# Side-chain swaps in an antibody Fv against ribonuclease P protein

Target, the ribonuclease P protein component from Eggerthellaceae: MRNTIKSSTEISSIFTHGKRYNTSGMTLIVLDAQHGPSGRVAFIAGKKNGNAVWRNAAKRRMRALCADFGGSISGLDIVFLAKRRILQLPYQKLQNEGMKIMRSLRKEEAQRNEQEA

Starting Fv, with heavy chain (HC) and light chain (LC) each numbered sequentially: VH: DVQLQESGPSLVKPSQTLSLTCSVTGDSISQMSWSWIRKFPGNRLEYMGYVNADGTTFYNPSLKSRISITRDTSKNQYYLDLNSVTTEDTATYYCANGLLFYWGQGTLVTVSA VL: DIVLTQSPATLSVTPGNSVSLSCRASQSVKHFLHWYQQKSHESPRLLIKYASTRASGIPSRFRGRGRGTRFRLSINSVETEDFGMYFCQQDLQDPWTFGGGTKLEIK

Structure prediction before any mutation:
Amino acid sequence: MRNTIKSSTEISSIFTHGKRYNTSGMTLIVLDAQHGPSGRVAFIAGKKNGNAVWRNAAKRRMRALCADFGGSISGLDIVFLAKRRILQLPYQKLQNEGMKIMRSLRKEEAQRNEQEA
Amino acid sequence: DVQLQESGPSLVKPSQTLSLTCSVTGDSISQMSWSWIRKFPGNRLEYMGYVNADGTTFYNPSLKSRISITRDTSKNQYYLDLNSVTTEDTATYYCANGLLFYWGQGTLVTVSA
Amino acid sequence: DIVLTQSPATLSVTPGNSVSLSCRASQSVKHFLHWYQQKSHESPRLLIKYASTRASGIPSRFRGRGRGTRFRLSINSVETEDFGMYFCQQDLQDPWTFGGGTKLEIK
């Protein structure tokens, strides 16, 4: 199941205005959902950090991590932005760091939904 | 929770620089973008500009030669400087997060001789 | 600049009745249209983001709809705390712009 952000305008808004959460291997950039109530994600690996082989491998790793985190978060648009070192770090380290961020975000969104009731 | 509070002088003379501070609590300003907006007498709102997480800026073209938005991440503050003010710059000035979803209380600045 | 035209300028209503406020854009802003409430001596408060999504803590009597150039904010069964100014705002195209506002007042 994939809720993917495809609009370049929406991606640009996330990069400009989203809240950045840095980890050792990637940055999560988070904005309130811009299109509908469902959460959406995008995986970005910049050409500055590597060639097409590296970029595809980095995106695949971030997709796997996102699945481990439970996927998208309702109410949020999240960009996973690879850092150069993402493929050089232990997967478990990336998993632990990202899970901490994702759990915090889910807690905050649950609290916001309670306030609407 | 994120809170924003404007501070600065309430009276500025024509031709001077209007300088305001936004103090942010509850989040680090280095993580996201931050905006300035003003409301003129008569309920007209004008978006002034933002500073990004990486320190780059956008300014409304109507203000481009006069406006500067800067920040001090160690103090968790960001700033508005508006040069060469006239009485037409009299307004309530607000700081807000980048997409204007959370606003400060606002501060009235009067430009008068 | 994208001009946002709000109508009516003033809307008088008896509490308990429902109202609809209009915002028209001079060109398409897609869904990048937001609604704010501002009461006397207060800062603007976000009501609706991205045309139709209520902000956190906003009562369900507030509903937004529209896309492109025509948008509406509906308030079902207006309560006394709802009186004040209402603004629409677009953030698709620089510079971002606001509508001129609709004053909601007691009839």

Every structure and binding effect described here is computed, and none has been measured.

## HC F101->I

What happens when isoleucine replaces this phenylalanine in CDR-H3?

Result: The swap is predicted to destabilize the complex severely, so the starting design remains the parent. F101 only grazes target D32, and isoleucine does the same. These contacts do not explain so large a loss.

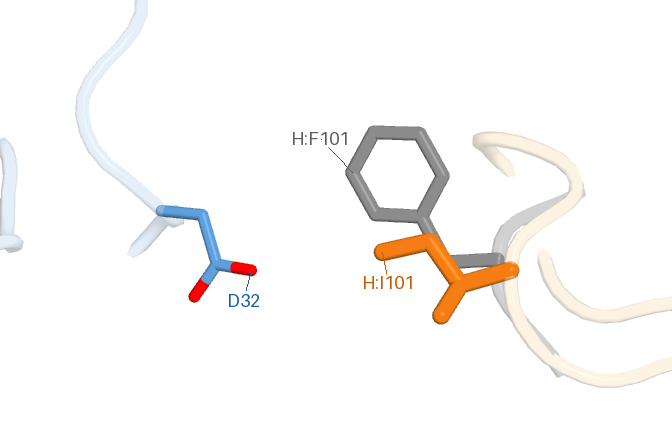
HC F101->I beside target D32, with the old side chain in gray, the new one in orange and target residues in blue. Each close-up shows one of several predicted models, with close polar atoms joined by dashes; the description keeps to bonds found in a majority of the models.

## HC L99->F

How does the design respond to phenylalanine at this CDR-H3 position?

Result: The mutant underperforms badly in silico and is dropped. Leucine rests against target H17 and L31, whereas the phenylalanine mutant has no reliably modelled binding arrangement. The rigid ring may be too bulky for the space that leucine fills.

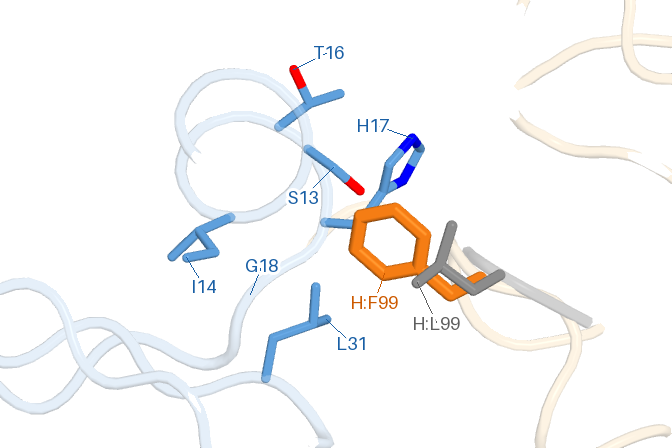
HC L99->F laid onto the parent's pose, with target residues including H17 and L31.

## LC H31->T

What does threonine do in place of this CDR-L1 histidine?

Result: It is predicted to be highly damaging, and the parent stays. The histidine hydrogen-bonds to target E10 and to the backbone of target Q34, and it lies against target H35. With threonine, the Fv cannot be placed with confidence. A short, branched side chain probably cannot span those partners.

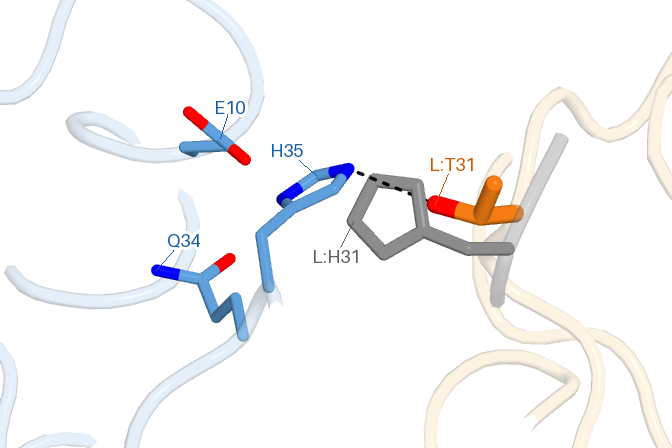
LC H31->T with target E10, Q34 and H35.

## LC H31->N

How does asparagine fare at the same position?

Result: This mutant also falls far below the parent in silico and is set aside. Its placement on the target is uncertain. Asparagine can donate and accept hydrogen bonds, but it seems to lack the reach or flat ring that lets histidine engage target E10, Q34 and H35 together.

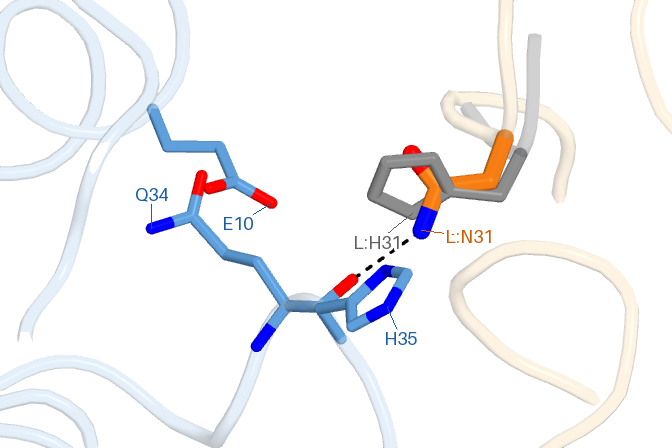
LC H31->N with target E10, Q34 and H35.

## LC H31->D

What is the effect of aspartate here?

Result: Strong destabilization is predicted, so histidine stays. Again no dependable pose emerges. Aspartate cannot normally donate a hydrogen bond and could repel target E10. Since neutral threonine and asparagine also fare badly, losing the histidine is likely the common cause.

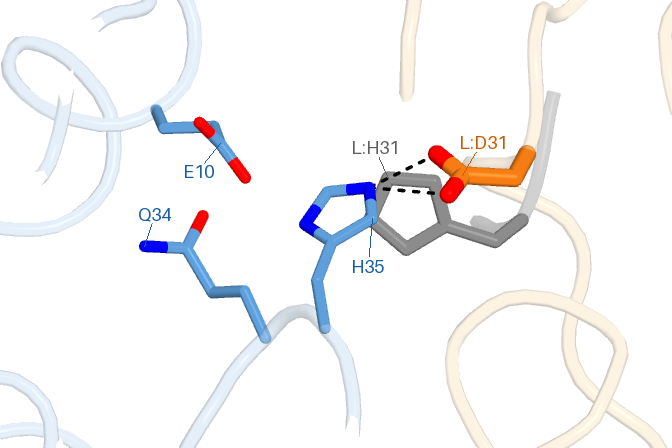
LC H31->D with target E10, Q34 and H35.

## HC L99->E

What follows when glutamate replaces the CDR-H3 leucine?

Result: The swap is predicted to be very damaging and is not kept. Leucine's fit against target H17 and L31 gives way to a complex with no trustworthy geometry. Burying a negative charge beside target L31, with acidic D32 nearby, is plausibly costly.

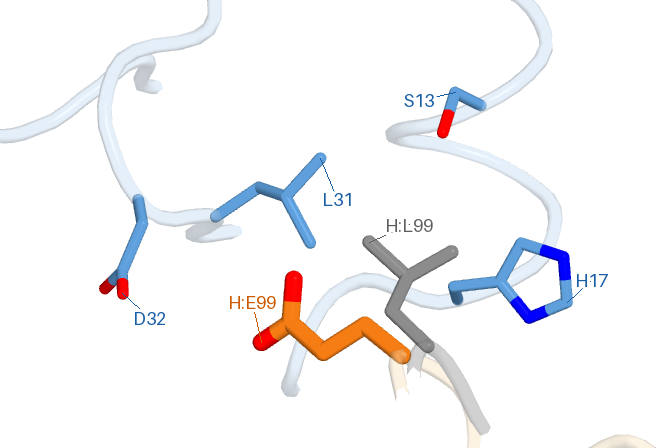
HC L99->E laid onto the parent's pose, with target S13, H17, L31 and D32.

## LC W96->Y

What changes when this CDR-L3 tryptophan becomes tyrosine?

Result: The mutant outperforms the starting design in silico and becomes the parent. Tryptophan simply leans on target H17. Tyrosine preserves that contact and adds a hydrogen bond to the same residue. A histidine offers both a flat surface and polar nitrogens, which likely suits an aromatic ring tipped with a hydroxyl.

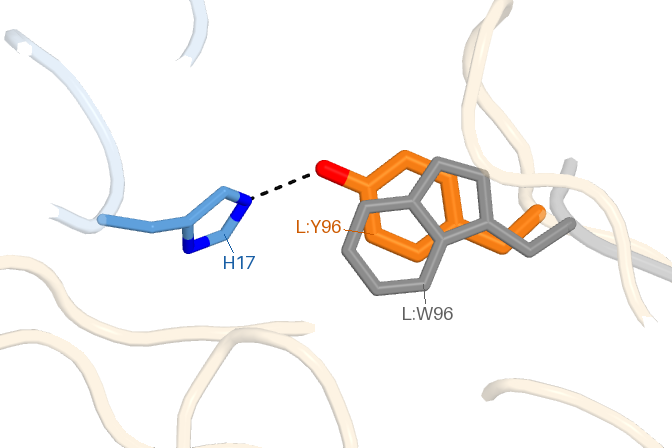
LC W96->Y with target H17.

## LC L92->G

What does removing this CDR-L3 side chain do?

Result: The swap is predicted to be tolerated, but with no clear gain the parent keeps leucine. L92 sits against target T9, which glycine hardly reaches. That contact appears to contribute little.

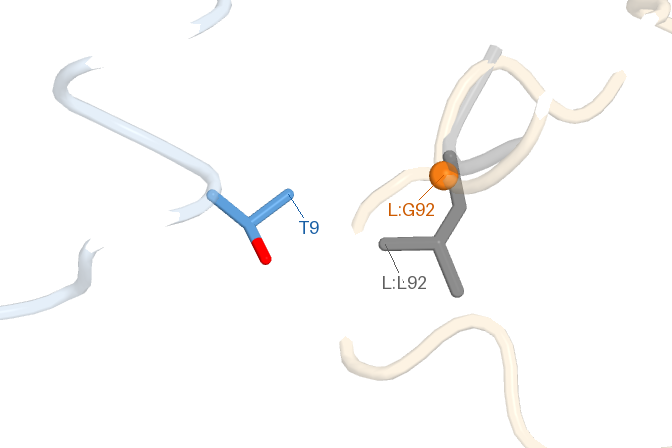
LC L92->G with target T9.

## HC N52->I

How does isoleucine compare with asparagine in CDR-H2?

Result: Isoleucine is predicted to stabilize the complex, and it joins LC Y96 in the new parent. Asparagine only brushes target T16, while isoleucine packs against it. Threonine carries a methyl group as well as a hydroxyl, so the gain may come from covering its nonpolar surface.

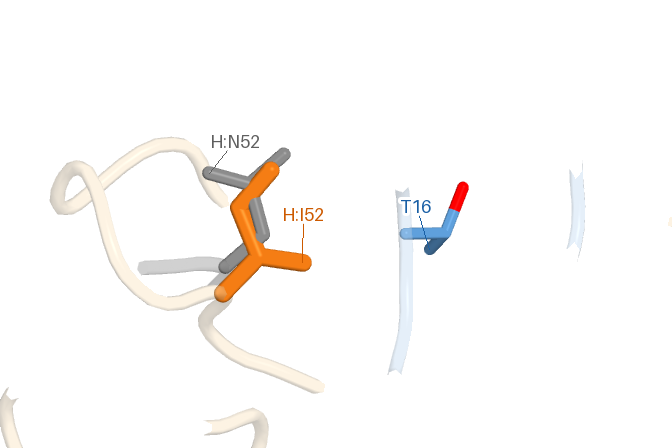
HC N52->I with target T16.

## LC Y96->I

What happens with isoleucine in place of the CDR-L3 tyrosine?

Result: This mutant underperforms in silico, so tyrosine stays. The hydrogen bond and packing with target H17 disappear, and isoleucine finds no lasting partner on the target. LC H31 also stops packing against target E10. Hydrophobicity alone seems insufficient without the reach of a ring.

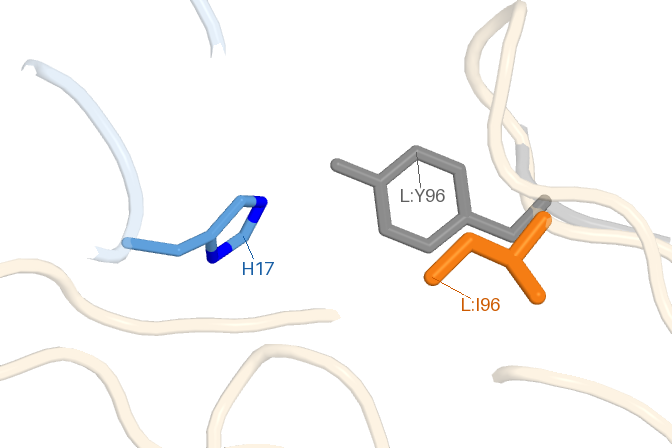
LC Y96->I with target H17.

## HC L99->Q

How does glutamine behave at this CDR-H3 position?

Result: It is predicted to be tolerated, about level with leucine, and the parent is unchanged. Glutamine lies against target H17 and L31 just as leucine does. The site therefore seems to accept a polar group if it is neutral and of moderate size. That fits bulk as the problem for phenylalanine and charge for glutamate, although those swaps were made in an earlier parent.

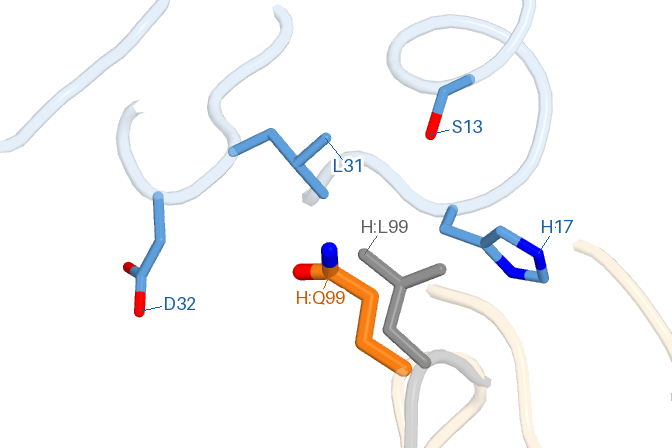
HC L99->Q with target S13, H17, L31 and D32.

## HC D27->Y

What comes of exchanging this CDR-H1 aspartate for tyrosine?

Result: The swap is predicted to destabilize the complex and is left behind. Aspartate forms a salt bridge with target K19, whereas tyrosine only packs against the lysine. The ring's contact apparently does not repay the lost charge pairing.

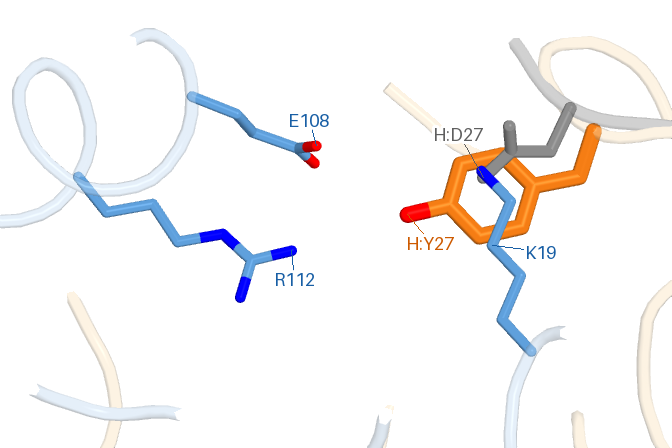
HC D27->Y with target K19, E108 and R112.

## LC L92->P

What does proline do at this CDR-L3 position?

Result: The mutant neither outperforms nor underperforms in silico, so leucine is retained. Contact with target T9 becomes marginal, and HC F101 loses the packing it has against target D32 in this parent. With glycine also tolerated, position 92 looks permissive in both side chain and backbone flexibility.

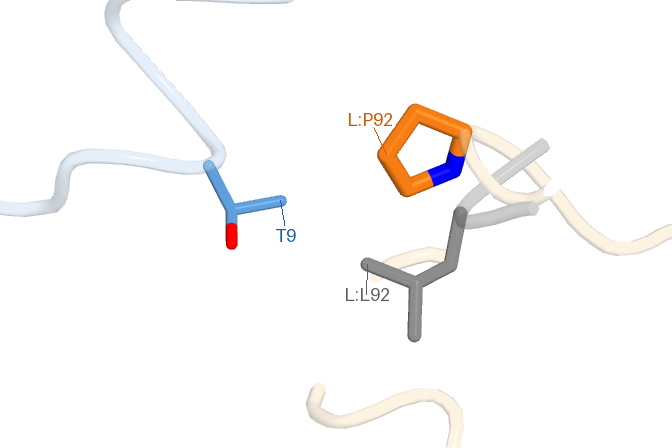
LC L92->P with target T9.

## LC Y96->H

How does histidine compare with tyrosine in CDR-L3?

Result: Histidine is predicted to be damaging, and the parent stands. Where tyrosine packs against target H17 and hydrogen-bonds to it, histidine makes only glancing contact. It is aromatic and polar, but probably too short to do the same job.

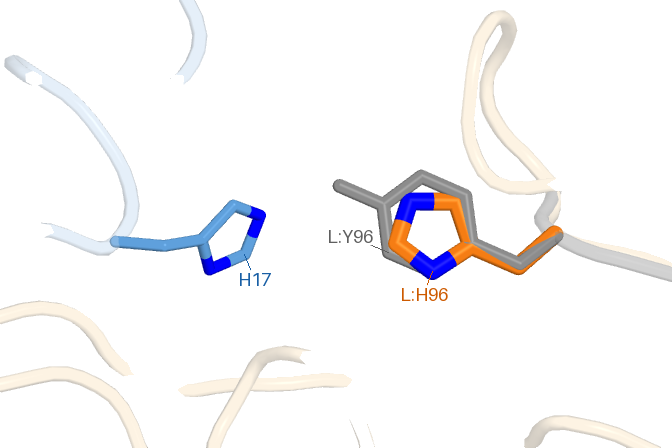
LC Y96->H with target H17.

## LC Y96->Q

What is the effect of glutamine at the same position?

Result: In silico it underperforms tyrosine and is discarded. Glutamine just skims target H17, preserving neither the hydrogen bond nor the packing. A hydrogen-bonding group seems to help here only when a rigid side chain holds it in the right place.

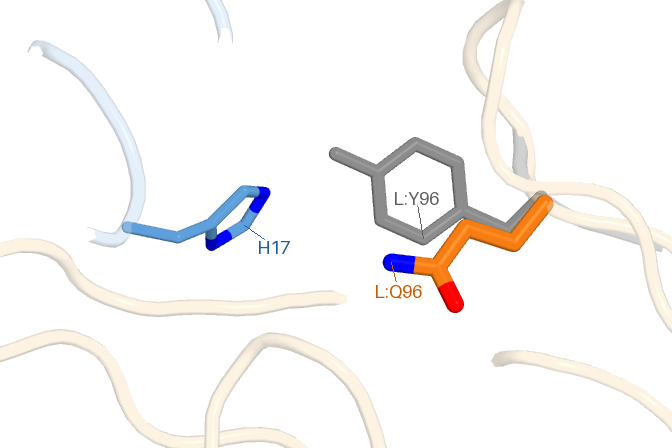
LC Y96->Q with target H17.

## HC F101->R

What happens when arginine replaces the CDR-H3 phenylalanine?

Result: The swap is predicted to be advantageous and is carried forward with LC Y96 and HC I52. In the parent, phenylalanine packs against target D32, and arginine turns that contact into a salt bridge. Elsewhere, LC K49 gains packing against target D32, and LC S56 against target R112.

A long, positive side chain is a natural partner for aspartate, which likely explains the gain. Isoleucine offers neither that charge nor the broad ring of phenylalanine, though the size of its earlier loss remains unexplained.

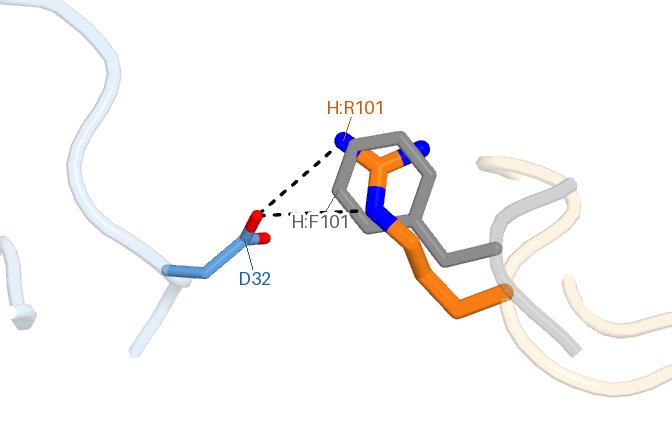
HC F101->R with target D32.

## LC F32->R

How does arginine fare in place of this CDR-L1 phenylalanine?

Result: The predicted effect is neutral, and phenylalanine stays. Its packing against target T9 and E10 is traded for hydrogen bonds from arginine to target S13 and Q34. HC D27 gains packing against target K19. However, LC H31 loses its hydrogen bond and packing with target E10, and LC K49 no longer packs against target D32. The gains and losses appear to cancel, a reminder to check a swap's neighbors too.

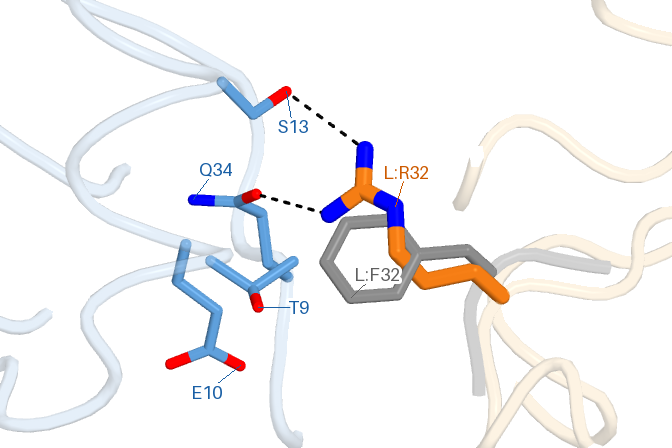
LC F32->R with target T9, E10, S13 and Q34.

## LC Y96->R

What does arginine do in place of the CDR-L3 tyrosine?

Result: It is predicted to destabilize the complex sharply and is not adopted. Tyrosine's hydrogen bond and packing with target H17 shrink to a faint contact. LC H31 also loses packing against target E10, as does LC L92 against target T9. A long, charged side chain may fit poorly here and unsettle the neighboring light-chain contacts.

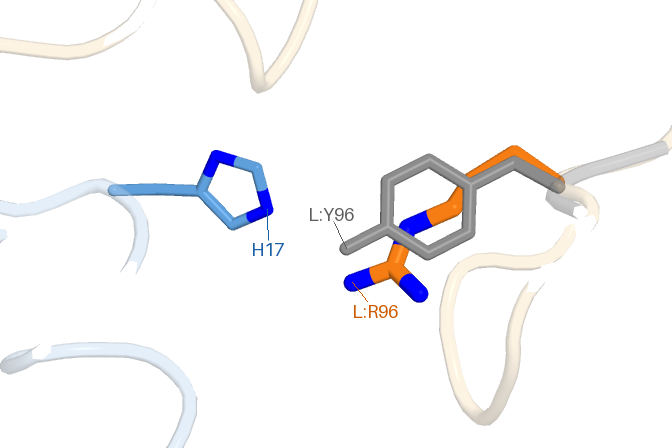
LC Y96->R with target H17.

## The final design

The best design combines LC W96->Y, HC N52->I and HC F101->R. It outperforms the starting Fv by a wide margin in silico, and its interface is modelled with confidence.

Final sequences: VH: DVQLQESGPSLVKPSQTLSLTCSVTGDSISQMSWSWIRKFPGNRLEYMGYVIADGTTFYNPSLKSRISITRDTSKNQYYLDLNSVTTEDTATYYCANGLLRYWGQGTLVTVSA VL: DIVLTQSPATLSVTPGNSVSLSCRASQSVKHFLHWYQQKSHESPRLLIKYASTRASGIPSRFRGRGRGTRFRLSINSVETEDFGMYFCQQDLQDPYTFGGGTKLEIK

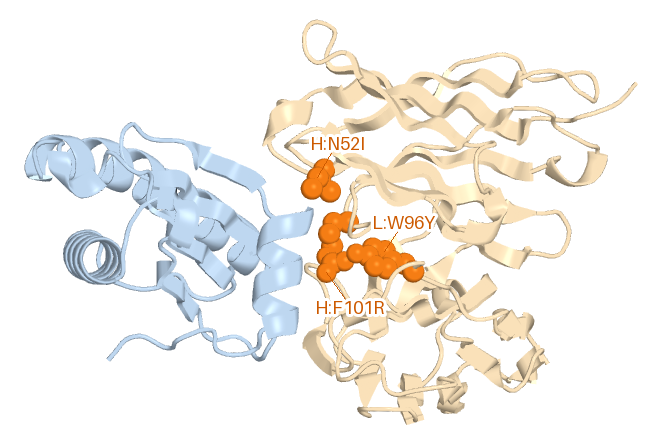
The whole final complex, with the target in pale blue, the Fv in pale orange and the side chains that differ from the start as orange spheres.

## What this target wants from a binder

The predictions favor close, well-matched contacts around target H17. At LC 96, tyrosine does best, supplying both packing and a hydrogen bond. Tryptophan does less well, and isoleucine, histidine, glutamine and especially arginine fall short of tyrosine. HC 99, against target H17 and L31, suits a neutral, medium-sized side chain such as leucine or glutamine, so avoid phenylalanine and glutamate. Next door, target T16 favors nonpolar isoleucine over asparagine at HC 52.

Opposite charges are favored at target K19 and D32. Keep aspartate over tyrosine at HC 27 for K19. Use arginine at HC 101 for D32, which also pairs with LC K49, and avoid isoleucine at HC 101.

At LC 31, the predictions strongly favor histidine, which links target E10 to the backbone of target Q34, over threonine, asparagine or aspartate. There is more freedom near target T9, where LC 92 tolerates glycine or proline and LC 32 tolerates arginine, though none brings a predicted gain.

HC Q31, M32, S33 and Y50, along with LC Y50 and S56, also contact the target in the final model. They are never swapped, so their preferences remain open.